# Side-chain preferences of a minibinder against a Knr4/Smi1-like protein

The target was a Knr4/Smi1-like domain-containing protein from Bacteroidota.

Target sequence: MKELVALIMNKHQDNGIEVNPPATITDIANFESQIGFELPNDFREFYLTCNGFGCNEDIFNIIPLQDIRQHQQDYGDNWFYFAEYMIYSDMWGIRRAITGQFEIFNGSYPDKTITTSLAEFLQRFLTGNVFETGGLYEWQNEIGIK

Starting binder sequence: GLTIEERLEEALEEIEEAAEEEEEEDEEIGKKVRVYLVLLYKFRKKVEKAPEEDEDFEEMKEKILDRFVDNFDREFIQ

Predicted complex (target, then binder):
Amino acid sequence: MKELVALIMNKHQDNGIEVNPPATITDIANFESQIGFELPNDFREFYLTCNGFGCNEDIFNIIPLQDIRQHQQDYGDNWFYFAEYMIYSDMWGIRRAITGQFEIFNGSYPDKTITTSLAEFLQRFLTGNVFETGGLYEWQNEIGIK
Amino acid sequence: GLTIEERLEEALEEIEEAAEEEEEEDEEIGKKVRVYLVLLYKFRKKVEKAPEEDEDFEEMKEKILDRFVDNFDREFIQ
């Protein structure tokens, strides 16, 4: 996780990625208490690395824990949105399926699952941002999310 | 209906006009409106560079633009 975040920072260094300081263990515990479930390990590791980031060049943000519930239509007993594009014009969420597995989804296609891996999600963002070749939307199209 | 390019042009005109008005009346609000304008210019550039063969991206581009304009209108136009 730390290496992947560092690669994203390095890719966008010239045109502004703003990386927040790491969340504390207390910040995570407070957030988990508010949402009513524990973060999956990959999300915990990410937020202990940085408390979200803003990619000014690609208009994409991973939402800091304290802000997730402020942009609210967006809570359920088992899910929340963690990323947004173009001032919440599109969003990505994480949910706990009935199998117990955590699934990443896009808010425009909430019935479809993109991946179970935050690292895979961030790797696709690293590859082609939101709209470029290899990026998030091309990936969603490749796996049949329409 | 309007094409995505025509919709982008209309949104740019609306937000540019709002930016000019707000900068004269309230500097803080003018700065916020300008953020929307800058983002909309960046979005147009991203949309133009999207893979050409992907007609499925046209629907997504329209959804994002419509939501962006709706968000702007709720924030500043009411």
């Amino acid at each position: 996780m730390k290496e992947l975040v560092a690669l994203i920072m390095n890719k966008h260094q010239d045109n502004g990625i703003e990386v927040n300081p790491p969340a504390t263990i207390t910040d995570i515990a407070n957030f988990e208490s508010q949402i009513g479930f524990e973060l999956p390990n990959d999300f915990r590791e990410f937020y202990l690395t940085c408390n979200g980031f803003g990619c000014n060049e690609d208009i994409f943000n991973i939402i800091p824990l304290q802000d997730i519930r402020q942009h609210q239509q967006d809570y359920g007993d088992n899910w929340f949105y963690f990323a947004e594009y173009m001032i919440y014009s599109d969003m990505w969420g994480i949910r706990r399926a009935i199998t117990g597995q955590f699934e990443i989804f896009n808010g425009s296609y909430p019935d479809k699952t993109i991946t179970t891996s935050l690292a895979e999600f961030l790797q696709r963002f690293l590859t082609g941002n939101v709209f470029e070749t290899g990026g998030l939307y091309e990936w969603q199209n490749e796996i049949g999310i329409k | 209906g309007l094409t995505i390019e025509e919709r982008l042009e209309e949104a740019l005109e609306e937000i540019e006009e709002a930016a000019e008005e707000e900068e004269e009346e309230d500097e803080e609000i003018g700065k916020k409106v300008r953020v929307y304008l800058v983002l909309l210019y960046k979005f147009r550039k991203k949309v133009e560079k999207a893979p050409e063969e992907d007609e499925d991206f046209e629907e997504m581009k329209e959804k994002i633009l419509d939501r962006f304009v709706d968000n702007f209108d709720r924030e500043f136009i009411q």

All structures and effects on binding described here came from computation rather than measurement.

## Helix 3 and the opposing face of helix 2

The first variant carried F68→H in binder helix 3, where phenylalanine rested on target M86 and made a backbone hydrogen bond to S89. The mutation appeared to impair predicted binding severely, and the starting design remained the template, the best design so far. No reliable pose emerged; the smaller, more polar histidine was presumably a poor partner for methionine.

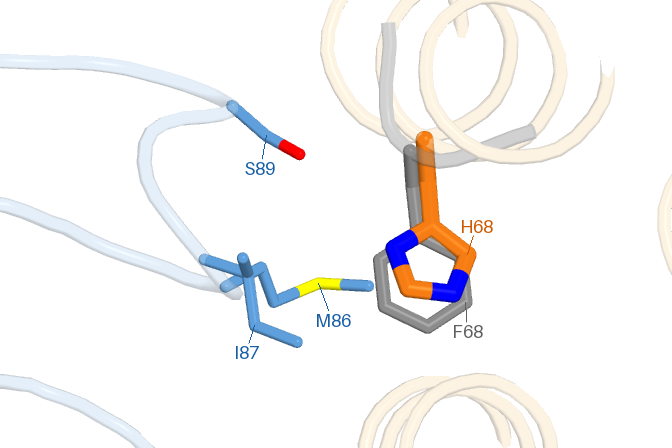
F68→H beside target M86, I87 and S89, with the old side chain gray, the new one orange and target residues blue. The close-ups each come from a single predicted structure, whose polar contacts are dashed; the text goes by what most predictions agree on, which may be fewer bonds.

M60→I, in the same helix, replaced a methionine lying against target Y109 and Y137. It produced tighter predicted binding and became the template. Isoleucine touched the same tyrosines, so the contacts alone did not explain the gain.

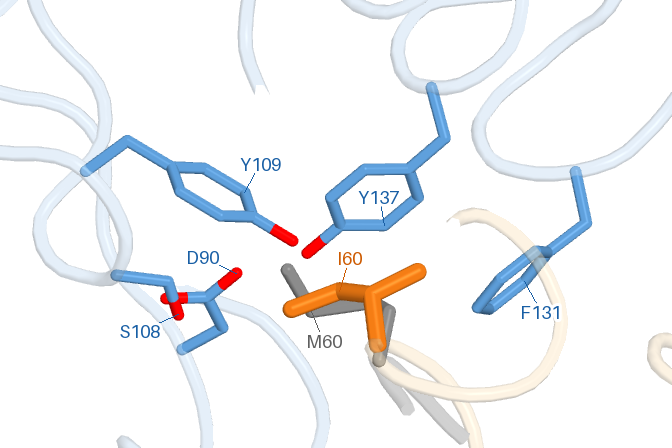
M60→I among target D90, S108, Y109, F131 and Y137.

E53→R changed a helix 3 glutamate that had no lasting contact with the target. The variant was predicted to engage the target more strongly than the template did, and was carried forward. Arginine formed a salt bridge with target E138, and supplying an opposite charge near this acidic residue probably outweighed the lost contact between binder I64 and target D90.

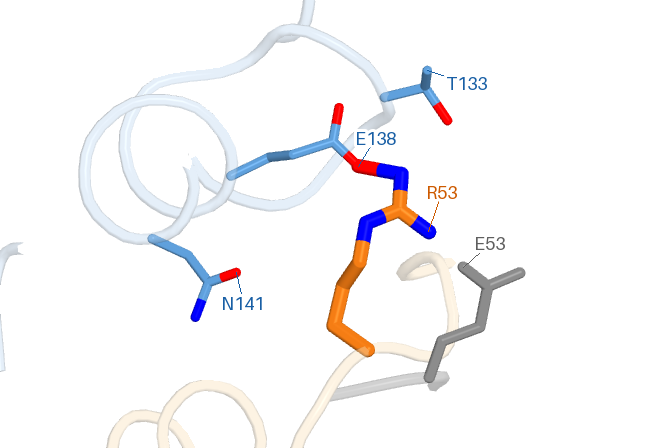
E53→R near target T133, E138 and N141.

L40→F + K46→H + F57→H + F68→Y spanned both helices. Binder L40 grazed target M86, K46 formed salt bridges with target D58 and E132, F57 lay on target Y137, E138 and N141, and F68 on target M86. Against the template, the combination likely lost on binding. H46 gained hydrogen bonds to target Y85 and the E57 backbone, but the salt bridges disappeared, H57 retained only target Y137, and Y68 lost its bond to target S89. No single mutation could be blamed.

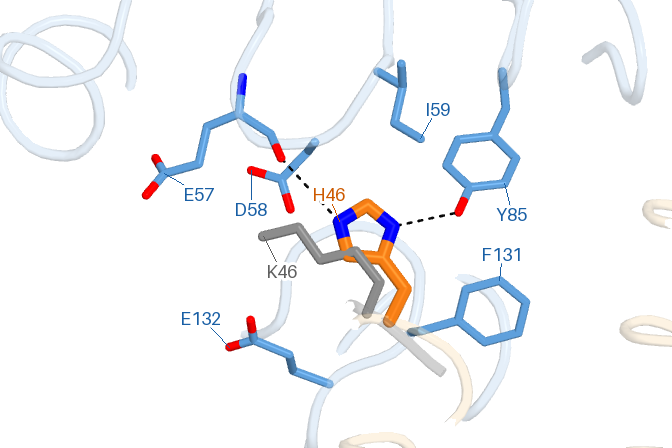
K46→H among target E57, D58, I59, Y85, F131 and E132.

D54→N removed the charge from a helix 3 aspartate that hydrogen-bonded to target N141. It appeared to weaken modelled binding greatly. Asparagine only brushed target N141, and binder R53 no longer packed against target E138. The carboxylate, a stronger hydrogen-bond acceptor than an amide, may have steadied this region.

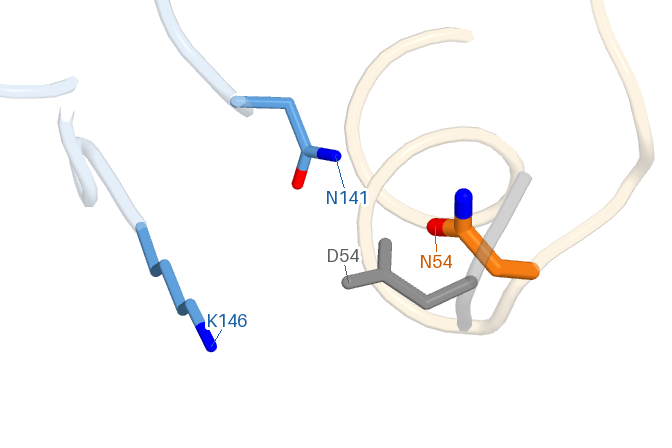
D54→N near target N141 and K146.

Y36→H altered a helix 2 tyrosine resting on target I87. It produced looser predicted binding than the template. Histidine still reached that isoleucine, but binder N71 lost its hydrogen bond to the I87 backbone, perhaps because the smaller ring supported the loop less well.

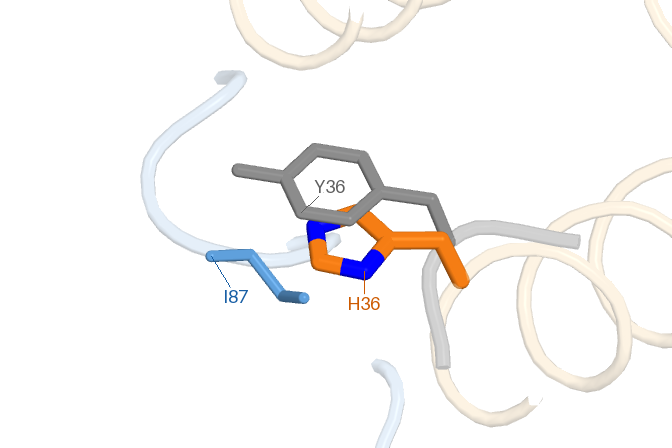
Y36→H beside target I87.

## The acidic loop and the surface around target S89

Next came K42→E + K46→I + I60→P + D73→N. In helix 2, K42 touched target I59 and bonded to the N56 backbone, while K46 paired with target D58 and E132. In helix 3, I60 lay on target Y109, F131 and Y137, and D73 had no stable partner. This variant was predicted to engage the target more strongly and became the template.

E42 kept target I59, I46 settled on target F131, P60 kept only target Y137, and N73 remained free. Binder V35, L39 and I64 gained packing, although other binder residues withdrew from target F131 and E132. Nonpolar contact may have compensated for the lost salt bridges, but no mutation was tested alone.

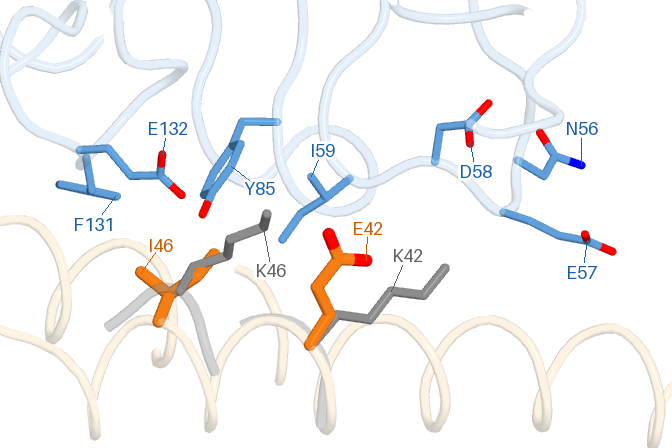
K46→I and K42→E near target N56, E57, D58, I59, Y85, F131 and E132.

R67→D reversed the charge of a helix 3 arginine that formed a salt bridge with target D90 and hydrogen bonds to S108 and the S89 backbone. Against the template, it likely lost on binding. Aspartate merely touched target S89, and a new bond from binder K63 to target S108 apparently did not compensate. A short, acidic side chain probably suited the neighbourhood of target D90 poorly.

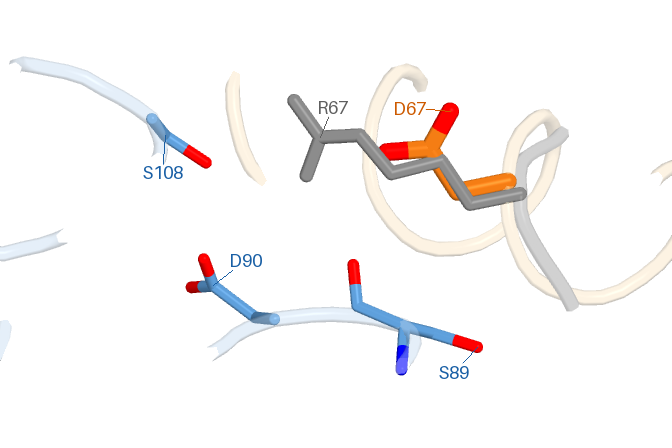
R67→D beside target S89, D90 and S108.

Y36→H was then tested on the updated template, again replacing the tyrosine on target I87. This time it appeared to have little effect on predicted binding and was not retained. As before, histidine kept the contact and binder N71 lost its bond to target I87, leaving the difference between the backgrounds unexplained.

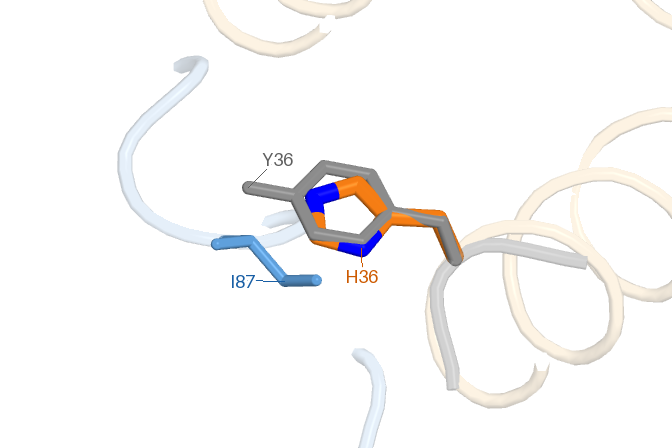
Y36→H next to target I87.

F57→L removed a helix 3 ring that covered target F131, Y137, E138 and N141. It produced roughly equivalent predicted binding, and the template stood. Leucine retained the aromatic partners, and binder I64 gained target Y137, suggesting that hydrophobic contact here mattered more than the ring itself.

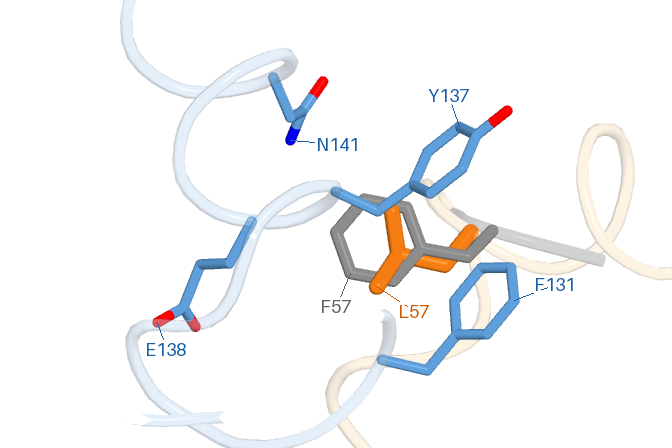
F57→L among target F131, Y137, E138 and N141.

L39→F + L40→F + D54→E + K61→I followed. Binder L39 sat on target D58, I59 and I87, L40 grazed target M86, D54 by then had no steady partner, and K61 touched target F131. The variant was predicted to engage the target less strongly than the template did. F39 extended to target N56 and E57, while the other replacements changed little locally. Binder E42 came close to the like-charged target D58, a possible penalty that could not be traced to one mutation.

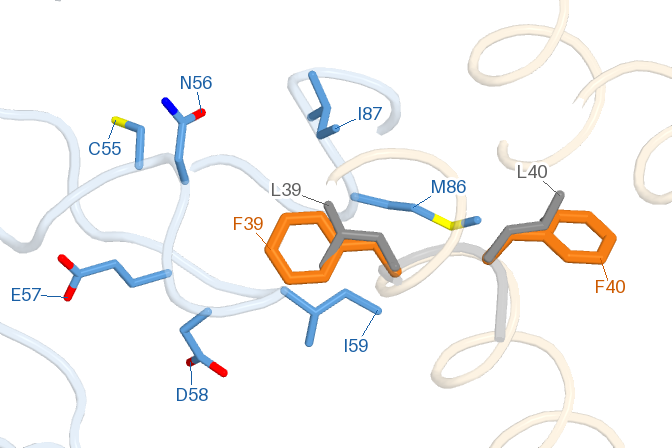
L39→F and L40→F near the target's C55 to I59 stretch, M86 and I87.

E42→G + R67→Y + F68→R + N71→Y replaced the glutamate on target I59, the arginine paired with target D90, the phenylalanine on target M86, and an asparagine bonded to the backbone of target I87 and Y88. The combination likely lost on binding by a wide margin. No dependable pose was obtained, plausibly because neighbouring helix 3 anchors were removed together.

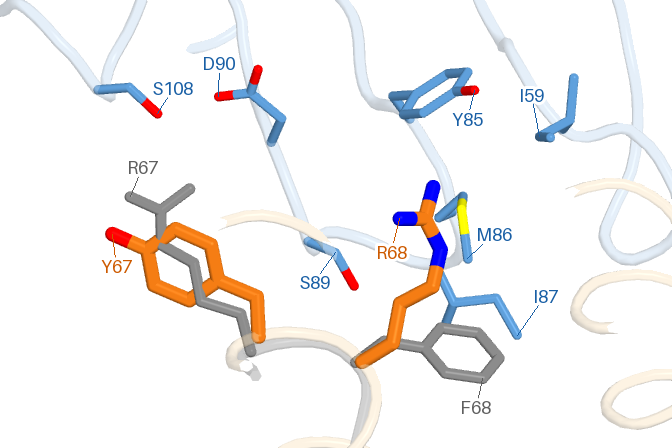
F68→R and R67→Y, overlaid on the template's pose, with target I59, Y85, M86, I87, S89, D90 and S108.

E42→A + F43→H + F57→M + R67→F changed the residues against target I59, target Y85 and M86, target F131 and Y137, and target D90, respectively. It appeared to impair predicted binding severely. The complex could not be modelled with confidence. Losing the R67 polar network while making position 43 more polar was a plausible cause, though neither effect was isolated.

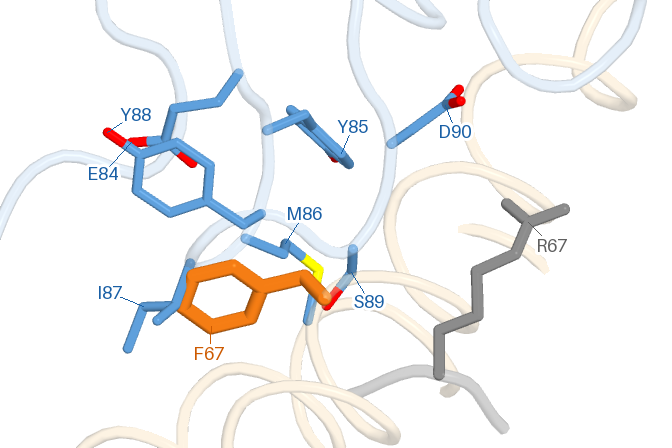
R67→F, overlaid on the template's pose, beside the target's E84 to D90 stretch.

## Helix 2 and the target loop around I87

V35→I enlarged a helix 2 valine touching target E57. It produced about the same predicted binding as the template and was set aside. Isoleucine contacted target N56 instead, an apparently neutral exchange, and binder R53 lost its salt bridge without evident cost.

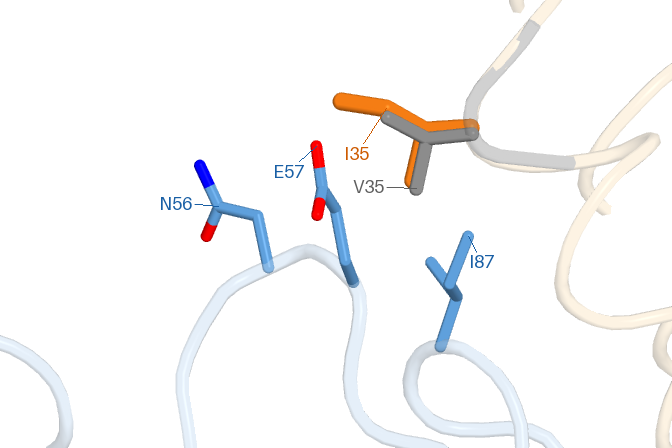
V35→I near target N56, E57 and I87.

E48→K reversed a helix 2 charge with no persistent target partner. The variant was predicted to engage the target about as strongly as the template did, and was not kept. Lysine also made no contact, which probably explained the tolerance, although the binder R53 salt bridge again lapsed.

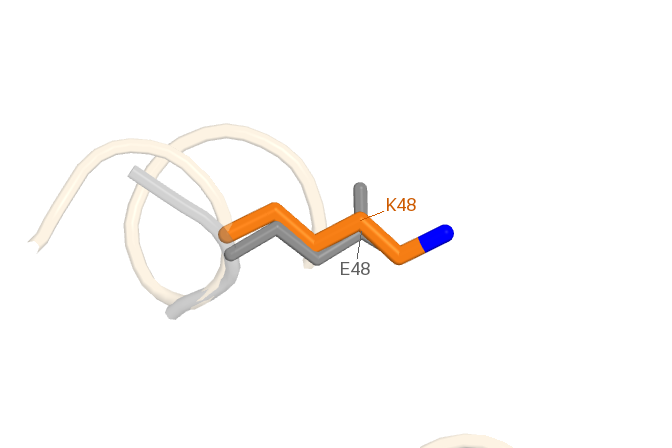
E48→K, with no target residue close enough to be drawn.

L39→A shortened the helix 2 leucine lying on target D58, I59 and I87. Against the template, it likely tied on binding and was not adopted. Alanine kept only target I87, but binder F43 and I46 now reached target I59, perhaps making up for the missing bulk.

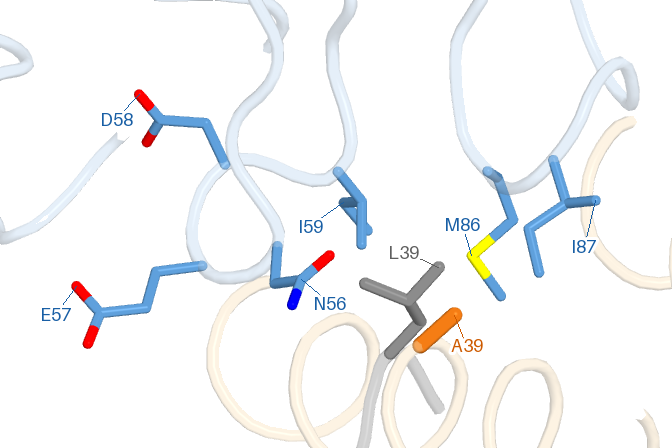
L39→A among target N56, E57, D58, I59, M86 and I87.

V35→T introduced a hydroxyl where valine touched target E57. It appeared to leave modelled binding essentially unchanged, as was the template. The similarly shaped threonine preserved the contact, consistent with an undemanding peripheral site.

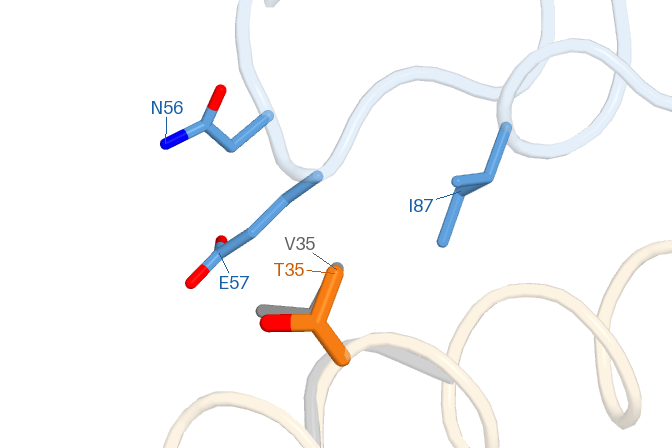
V35→T near target N56, E57 and I87.

Y36→K exchanged the ring on target I87 for a flexible, charged chain. It produced looser predicted binding than the template. Lysine scarcely reached the isoleucine, and binder N71 again lost its bond to that residue's backbone. As histidine had preserved the packing and fared more ambiguously, a ring probably covered this nonpolar side chain better.

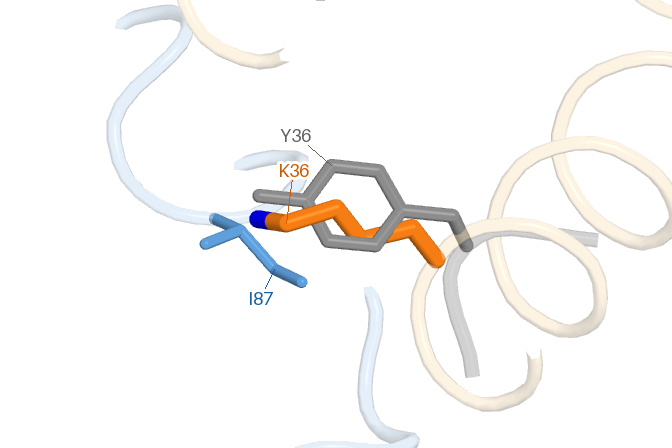
Y36→K beside target I87.

F68→W enlarged the helix 3 ring on target M86. The variant was predicted to engage the target less strongly than the template did. Both the packing and the backbone bond to target S89 survived, so the contacts offered no explanation. Together with the earlier replacements, this suggested a site sensitive to both size and polarity.

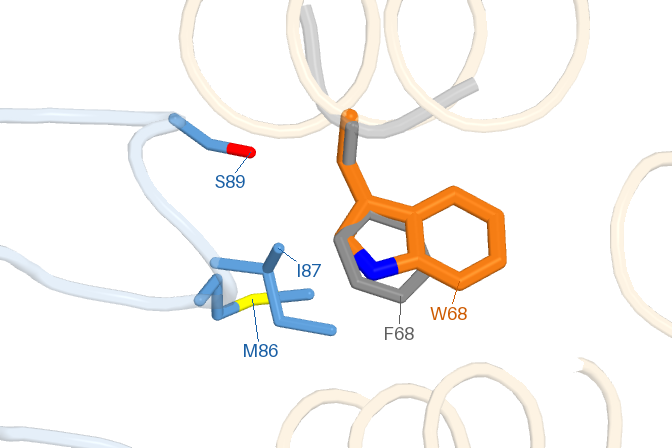
F68→W beside target M86, I87 and S89.

## The interface as a whole

The best design carried K42→E + K46→I + E53→R + M60→P + D73→N. Its predicted binding was far stronger than that of the starting design, and its interface was modelled with confidence.

Final binder sequence: GLTIEERLEEALEEIEEAAEEEEEEDEEIGKKVRVYLVLLYEFRKIVEKAPERDEDFEEPKEKILDRFVDNFNREFIQ

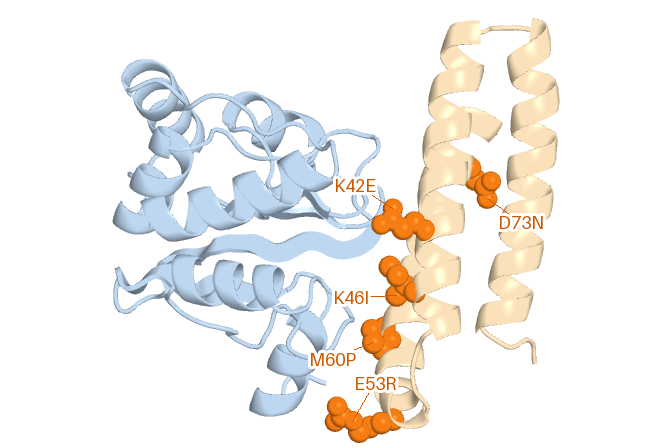
The final complex, with the target pale blue, the binder pale orange and side chains that differ from the start shown as orange spheres.

The predictions favored a hydrophobic centre bordered by specific polar contacts. On the target's Y85 to D90 segment, they favored phenylalanine at binder position 68 against M86, a ring at 36 against I87, and arginine at 67 against S89, D90 and nearby S108. Binder F43 and I64 covered target Y85 and M86, and binder N71 bonded to the adjoining backbone, although none was tested alone.

The patch around target F131 and Y137 was met by nonpolar binder residues at 46, 57 and 60, with leucine serving about as well as phenylalanine at 57. At its edge, the predictions favored retaining D54 and placing arginine at 53 near target E138, though that salt bridge sometimes lapsed without apparent cost. Binder positions 35, 39 and 48 tolerated the single mutations tried. The changes to avoid, on these predictions, were histidine or tryptophan at 68, aspartate at 67, lysine at 36, asparagine at 54, and replacing several anchors at once.